The target was a DUF4351 domain-containing protein from Thermotogota, possibly a single domain of it.

Target sequence: MTLAKRLIDRGMKKGLEMGKADVIWKQMIKKFPNLQAAYLDKLKQLDEIRLDILALELLDIQSEEELKNHLPM

Starting nanobody, numbered sequentially along the chain: EVQLVESGGGLVQPGGSLRLSCAASDYSISTFSMGWYRQAPGKGREFVAAILRTGVLKYADSVKGRFTISRDNSKNTVYLQMNSLRAEDTAVYYCAAIESRNLLLDYWGQGTQVTVSS

Here is the predicted structure of the unmutated complex.
């Protein structure tokens, strides 16, 4: 694998993670409109698998306190 | 704390197959999202496959169609069936458990070596 290919693959992976974080953030603020911006920063630190887990768990999260348990500050 | 032990690694020719096992103790794997990661010499650890707590399956593009993750809750064990192995699959394979209710908590096994060489 060439250096150029490795850089392209890294960039694509990061772009997919950022895209997922943005969608999850929009879902989170639709559910909890007063959610602190610090949660977006936390989402951006998660890898793709953790974002996938959160996306599925978010369906059952019913309060900001419960969300805080999934993403401790 | 969940304890994870991988097994099933070994030396195999290109095109061959191996089945990795990850036995868990102390906690049921059904409460975790379980995954396989690998690390080749001089490289970072990379994602291979996961089975989420909900049953959703995820695979790295490089292994789709060749690897299958599964779990058997009665044996508290996660498996990785690896078919059509290639030299680039050579790595130490690690089992991981990710806590769904606290995404910053994860647990890792010691790893098992997979070597694909002609």
């Amino acid at each position: 694998m060439t250096l150029a290919k490795r850089l392209i693959d890294r960039g694509m992976k990061k772009g997919l993670e950022m895209g997922k974080a943005d969608v999850i953030w929009k879902q989170m603020i639709k559910k909890f409109p007063n959610l602190q911006a610090a949660y977006l920063d936390k989402l951006k630190q998660l890898d793709e698998i953790r974002l996938d887990i959160l996306a599925l768990e978010l369906l059952d999260i019913q309060s900001e306190e419960e969300l805080k348990n999934h993403l401790p500050m | 704390e969940v304890q994870l032990v991988e097994s099933g690694g070994g030396l195999v020719q290109p095109g061959g197959s191996l089945r990795l096992s990850c036995a868990a103790s102390d906690y049921s794997i059904s409460t975790f999202s379980m995954g396989w990661y690998r690390q080749a010499p001089g490289k970072g650890r990379e994602f291979v496959a996961a089975i989420l707590r909900t049953g959703v399956l995820k695979y790295a593009d490089s292994v789709k169609g060749r690897f299958t993750i599964s779990r058997d809750n009665s044996k508290n064990t996660v498996y990785l069936q690896m078919n059509s192995l290639r030299a680039e699959d050579t790595a130490v394979y690690y089992c991981a458990a990710i806590e769904s209710r606290n995404l910053l908590l994860d647990y890792w096994g010691q790893g098992t070596q997979v070597t694909v060489s002609s």

All structures and effects reported here were computed rather than measured, and real binding may differ.

The first trial tested K58E in the nanobody's CDR2. K58 had formed a salt bridge with target D52 and packed against I49, while lying near the like-charged K20. The variant ranked worse than the starting design, which remained the reference. It could not be placed reliably on the target, possibly because glutamate turned attraction to D52 into repulsion.

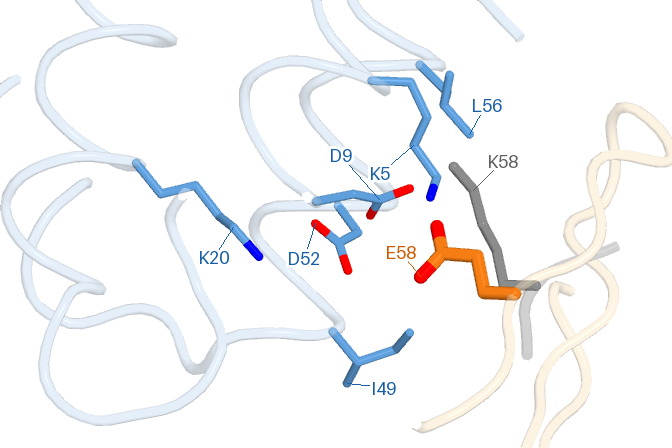
K58E near target K20, I49 and D52, with the old side chain in gray, the new one in orange and target residues in blue. Throughout, dashed lines are the polar contacts of just the one model drawn; the text goes by what most predictions agree on, which may be fewer bonds.

Trial 2 introduced L52S in CDR2, where the leucine had rested on target D52 and I53. Computed binding went down sharply, and no dependable binding mode emerged. A small, polar serine probably could not cover the surface that leucine had buried.

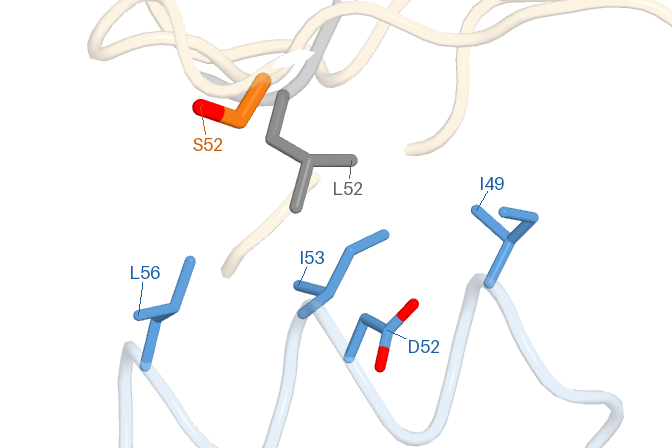
L52S, laid onto the earlier design's pose, with target I49, D52, I53 and L56.

In trial 3, A50Y enlarged a CDR2 residue that had only grazed target I49. The ranking was essentially unchanged, and the substitution was not kept. The tyrosine packed against I49 and D52 and hydrogen-bonded to D52, but binder K58 lost its packing on I49. These and other shifts may have cancelled out.

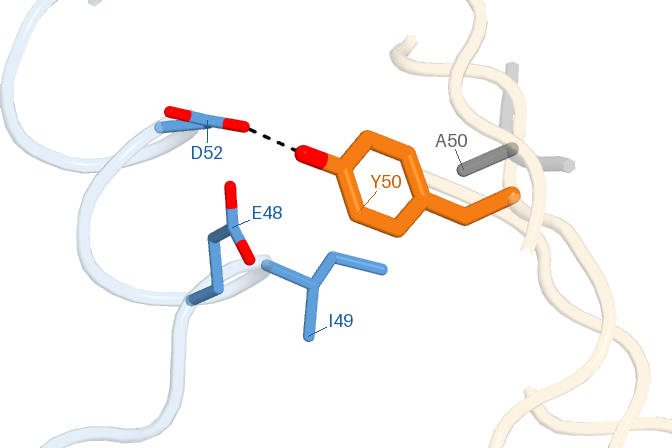
A50Y beside target E48, I49 and D52.

Trial 4 returned to the leucine lying on target D52 and I53 with L52F. This variant ranked better and became the reference. Phenylalanine kept both contacts and also reached target L56, while binder K58 gained a salt bridge with E48. The broader ring probably covered the helix surface more fully, although binder T54 and L103 lost packing on target L56 and L54, respectively.

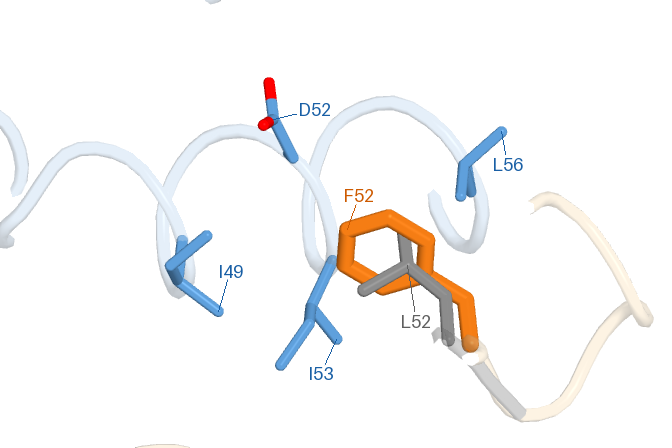
L52F with target I49, D52, I53 and L56.

In CDR3, trial 5 tested I98E at a residue that had packed against target R50 and I53. The substitution was predicted to destabilize the complex severely, and the model settled on no reliable pose. Although glutamate could in principle pair with R50, placing a charge against the nonpolar I53 was probably too costly.

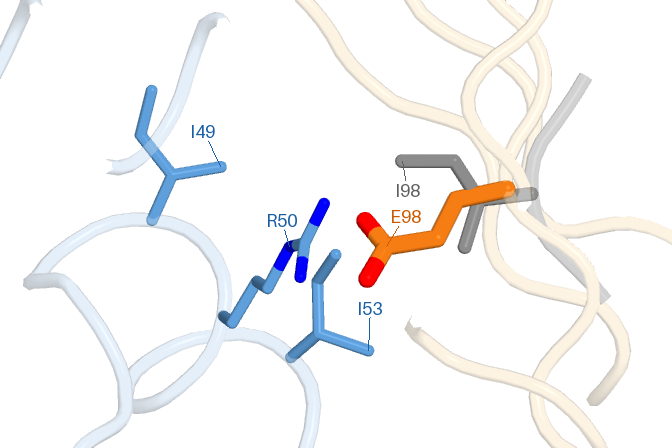
I98E with target I49, R50 and I53.

Trial 6, F52W, enlarged the ring that covered target D52, I53 and L56. The modelled interaction got weaker, so phenylalanine stayed. Tryptophan touched the same residues, but in CDR3, N102 left target P72 and L103 lost its backbone hydrogen bond with H70. Despite new contacts elsewhere, the larger ring may have shifted the nanobody unfavorably, suggesting a size optimum near phenylalanine.

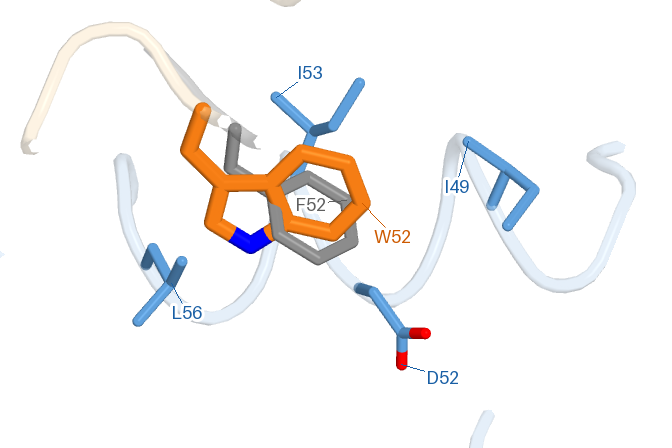
F52W with target I49, D52, I53 and L56.

The substitution in trial 7 was L103F. This CDR3 leucine had packed on target R50 and I53 and made backbone hydrogen bonds with R50 and H70. The variant ranked worse. The ring retained R50 but left I53 for L46, H70, L71 and P72, and its backbone paired with N69 instead of H70. Binder I98 and N102 also lost contacts, so the extra bulk appeared to displace the loop.

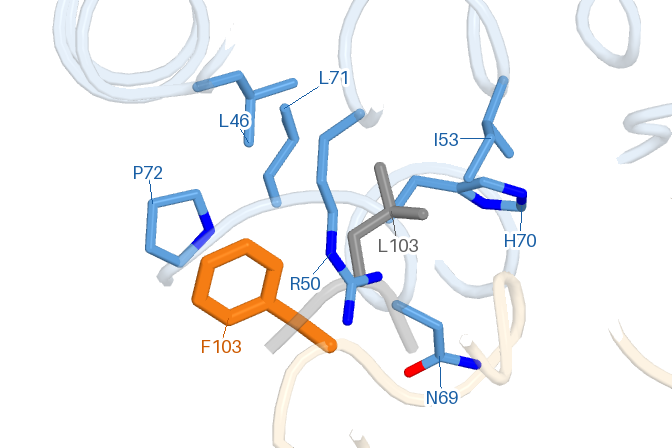
L103F among target L46, R50, I53 and N69 to P72.

Trial 8 applied N102F to the neighboring asparagine, which had lain against target P72. This was expected to reduce affinity. Phenylalanine merely brushed N69, binder S100 lost its packing on E57, and the backbone bond between L103 and target H70 disappeared. The ring apparently disturbed the loop without finding a surface of its own.

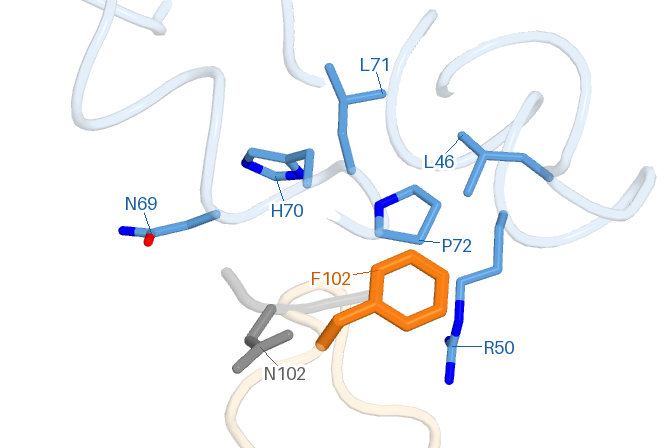
N102F with target L46, R50 and N69 to P72.

In trial 9, V56M lengthened a CDR2 side chain that had touched target L56. Computed binding stayed about level, and valine was retained. Methionine made the same contact, so its added length seemed to offer nothing.

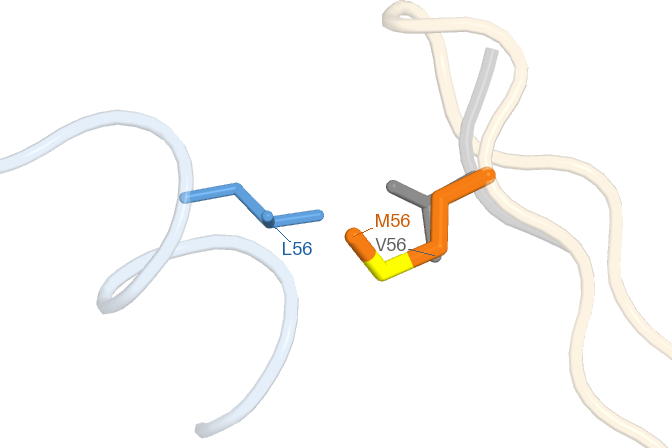
V56M next to target L56.

Trial 10 tested T54M, also in CDR2, where the threonine had been only marginally in contact with target L56 and E57. The variant ranked alongside the reference and was not adopted. Methionine packed against E57, but a nonpolar contact with a charged residue was probably worth little.

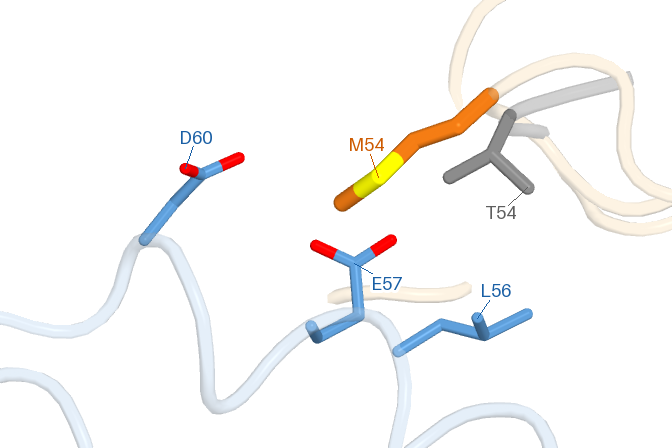
T54M with target L56, E57 and D60.

With L104Y, trial 11 replaced a CDR3 leucine that had rested on target P72. No appreciable change in affinity was predicted, and leucine remained. Tyrosine reached L46 and L71 as well as P72, so the site had room for a ring, but the wider contact brought no evident benefit.

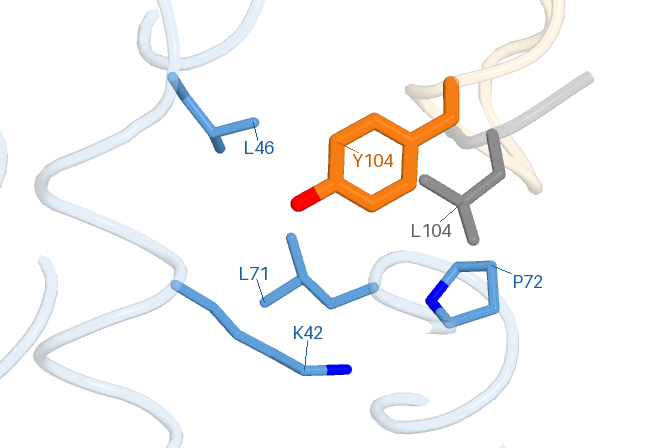
L104Y with target K42, L46, L71 and P72.

Trial 12 introduced R101P in CDR3, where the arginine had packed against target H70. The modelled interaction became much weaker. Proline still touched H70 and added N69, while binder S100 exchanged packing on E57 for a hydrogen bond. These contacts did not explain the drop; a constrained backbone or the loss of positive charge may have been responsible.

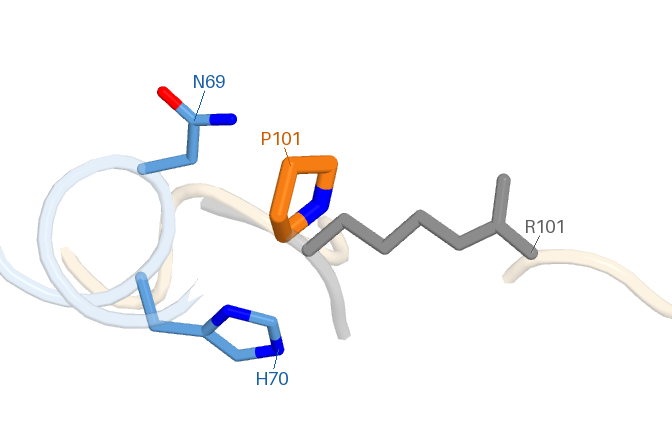
R101P beside target N69 and H70.

In trial 13, N102Q extended the asparagine on target P72 by one methylene group. The variant ranked far worse. Glutamine held no persistent contact with the target, and binder I98, S100 and L103 lost interactions with R50, E57 and H70, respectively. As with phenylalanine, the effects spread along CDR3, suggesting that asparagine supported the loop's shape.

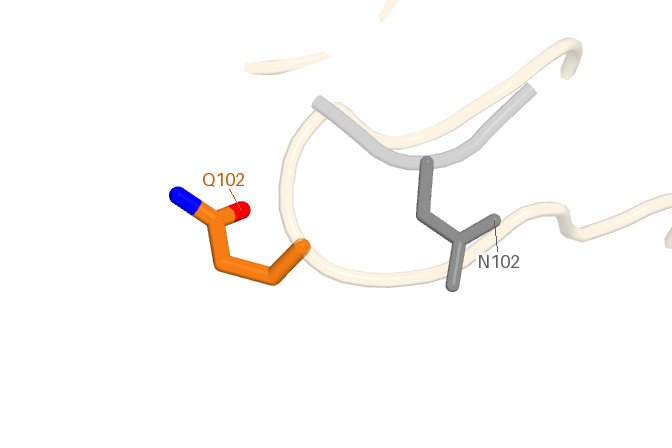
N102Q, with the old binder laid onto the new pose and no target residue close enough to be drawn.

Trial 14 tested R53L at the CDR2 arginine that had formed a salt bridge with target E57. Computed binding went down. Leucine scarcely reached E57, and binder S100 also lost its contact there, although F52 gained one with I49. Removing the charge pair was the likely cause.

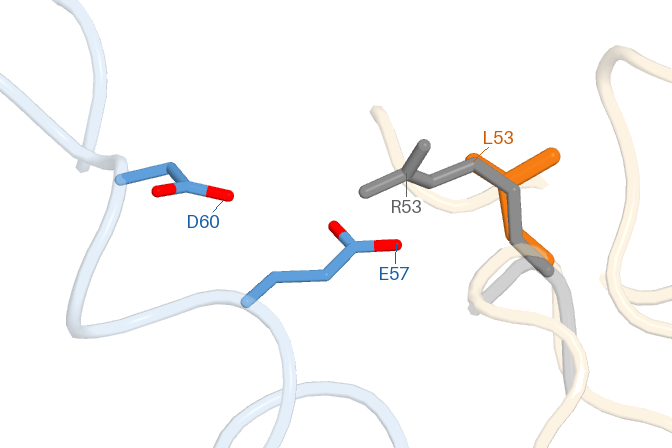
R53L with target E57 and D60.

Trial 15, L103V, shortened the CDR3 residue that had packed on target R50 and I53 and bonded through its backbone to R50 and H70. The substitution was predicted to stabilize the complex and was carried into the reference. Valine retained these partners and added packing on L46 and H70. Binder R101 and L104 also made new interactions with H70, and R53 formed a salt bridge with D60, though N102 lost P72. In contrast to phenylalanine, the compact side chain may have let the loop sit closer.

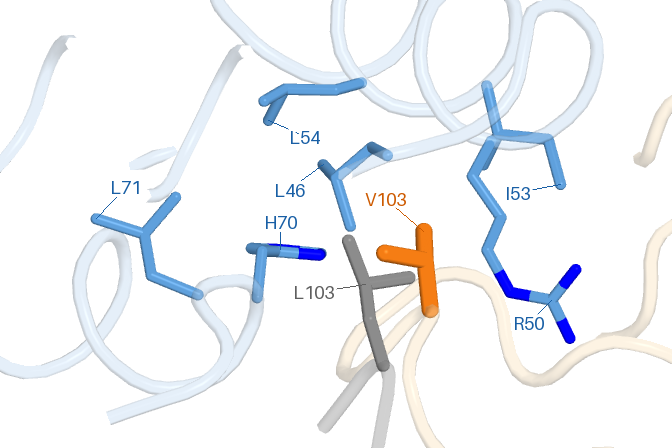
L103V with target L46, R50, I53, L54, H70 and L71.

Trial 16 made the substitution R101K at a residue that now had a backbone hydrogen bond to target H70. It was expected to enhance affinity, and the variant became the reference. Lysine packed on H70, and binder N102 regained P72. V103 gave up its packing on L46 and H70 but reached target L54 and paired backbone to backbone with H70. Unlike proline, lysine preserved charge and backbone freedom, and its slimmer tip may have suited the loop better than arginine's.

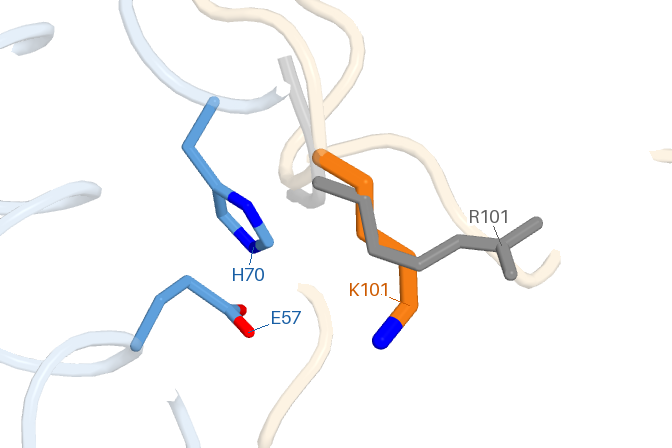
R101K with target E57 and H70.

In trial 17, N102G removed the side chain that again rested on target P72. The variant ranked far below the reference. Glycine only skimmed N69, and binder V103 lost both its packing and its hydrogen bond with R50, which E99 and L104 contacted instead. Since larger and smaller replacements all rearranged CDR3 contacts, asparagine probably mattered for loop conformation more than for touching P72.

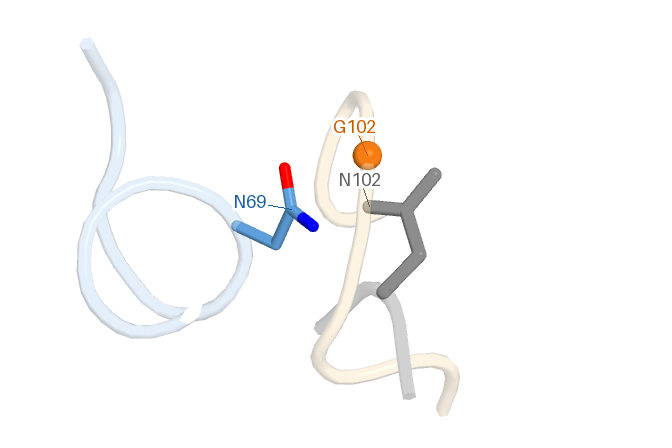
N102G near target N69, with the old binder laid onto the new pose.

Trial 18 tested V56L at the CDR2 valine in contact with target L56. The modelled interaction was about as strong as before, and the reference was unchanged. Like methionine, leucine simply preserved the contact, suggesting tolerance for different aliphatic side chains.

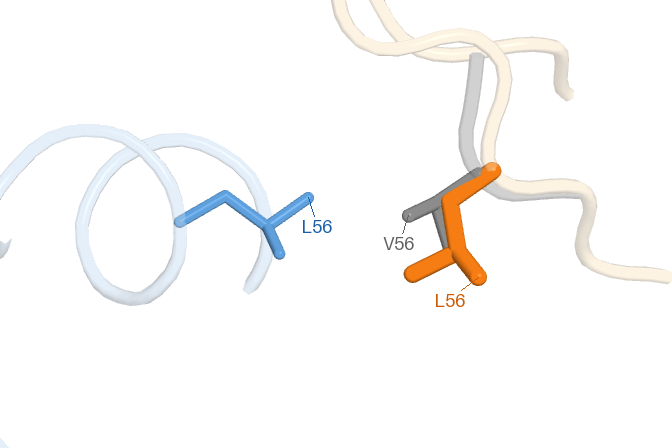
Binder substitution V56L next to target L56.

Trial 19 introduced S33G in CDR1, where the serine had packed against target I53. Computed binding fell steeply, and the variant had no trustworthy pose. Glycine may have left a gap over I53 or made CDR1 too flexible.

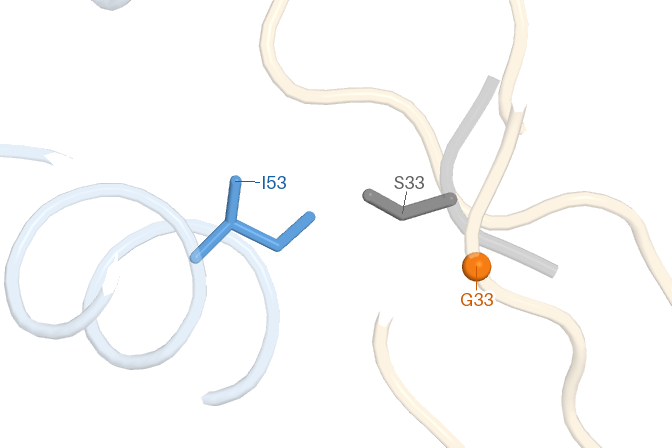
S33G beside target I53.

The best design was the reference from trial 16, carrying L52F, L103V and R101K. It ranked far better than the starting nanobody, and its interface was predicted with confidence.

Final sequence: EVQLVESGGGLVQPGGSLRLSCAASDYSISTFSMGWYRQAPGKGREFVAAIFRTGVLKYADSVKGRFTISRDNSKNTVYLQMNSLRAEDTAVYYCAAIESKNVLLDYWGQGTQVTVSS

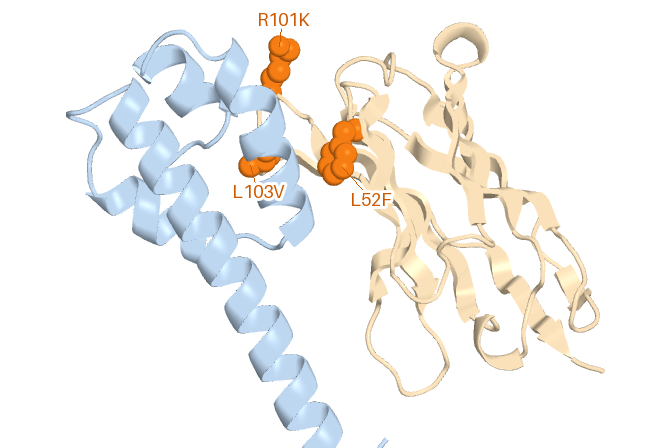
The final complex, with the target in pale blue, the nanobody in pale orange and the side chains that differ from the start as orange spheres.

Overall, the predictions favored close, mostly nonpolar coverage of the target helix around I49, R50, I53 and L56. Target I53 was central, contacted by binder S33, F52, I98 and V103, while framework F47 covered I49. Size mattered: phenylalanine was preferred at binder position 52 over leucine, tryptophan and serine, and valine at 103 over leucine and phenylalanine. Complementary charges flanked this patch, with binder K58 pairing with target E48 and D52, R53 with E57, and D106, which was not varied, with R50. Against the target's C-terminal H70 and P72, the model favored a CDR3 with lysine at 101, asparagine at 102 and a backbone hydrogen bond from 103 to H70.

The predictions argued against glutamate at binder position 58 or 98, removing the charge at 53, glycine at 33, proline at 101 and every tested replacement of N102. Larger side chains at 50, 54, 56 and 104 were tolerated but gave no computed gain, even where they touched more of the target.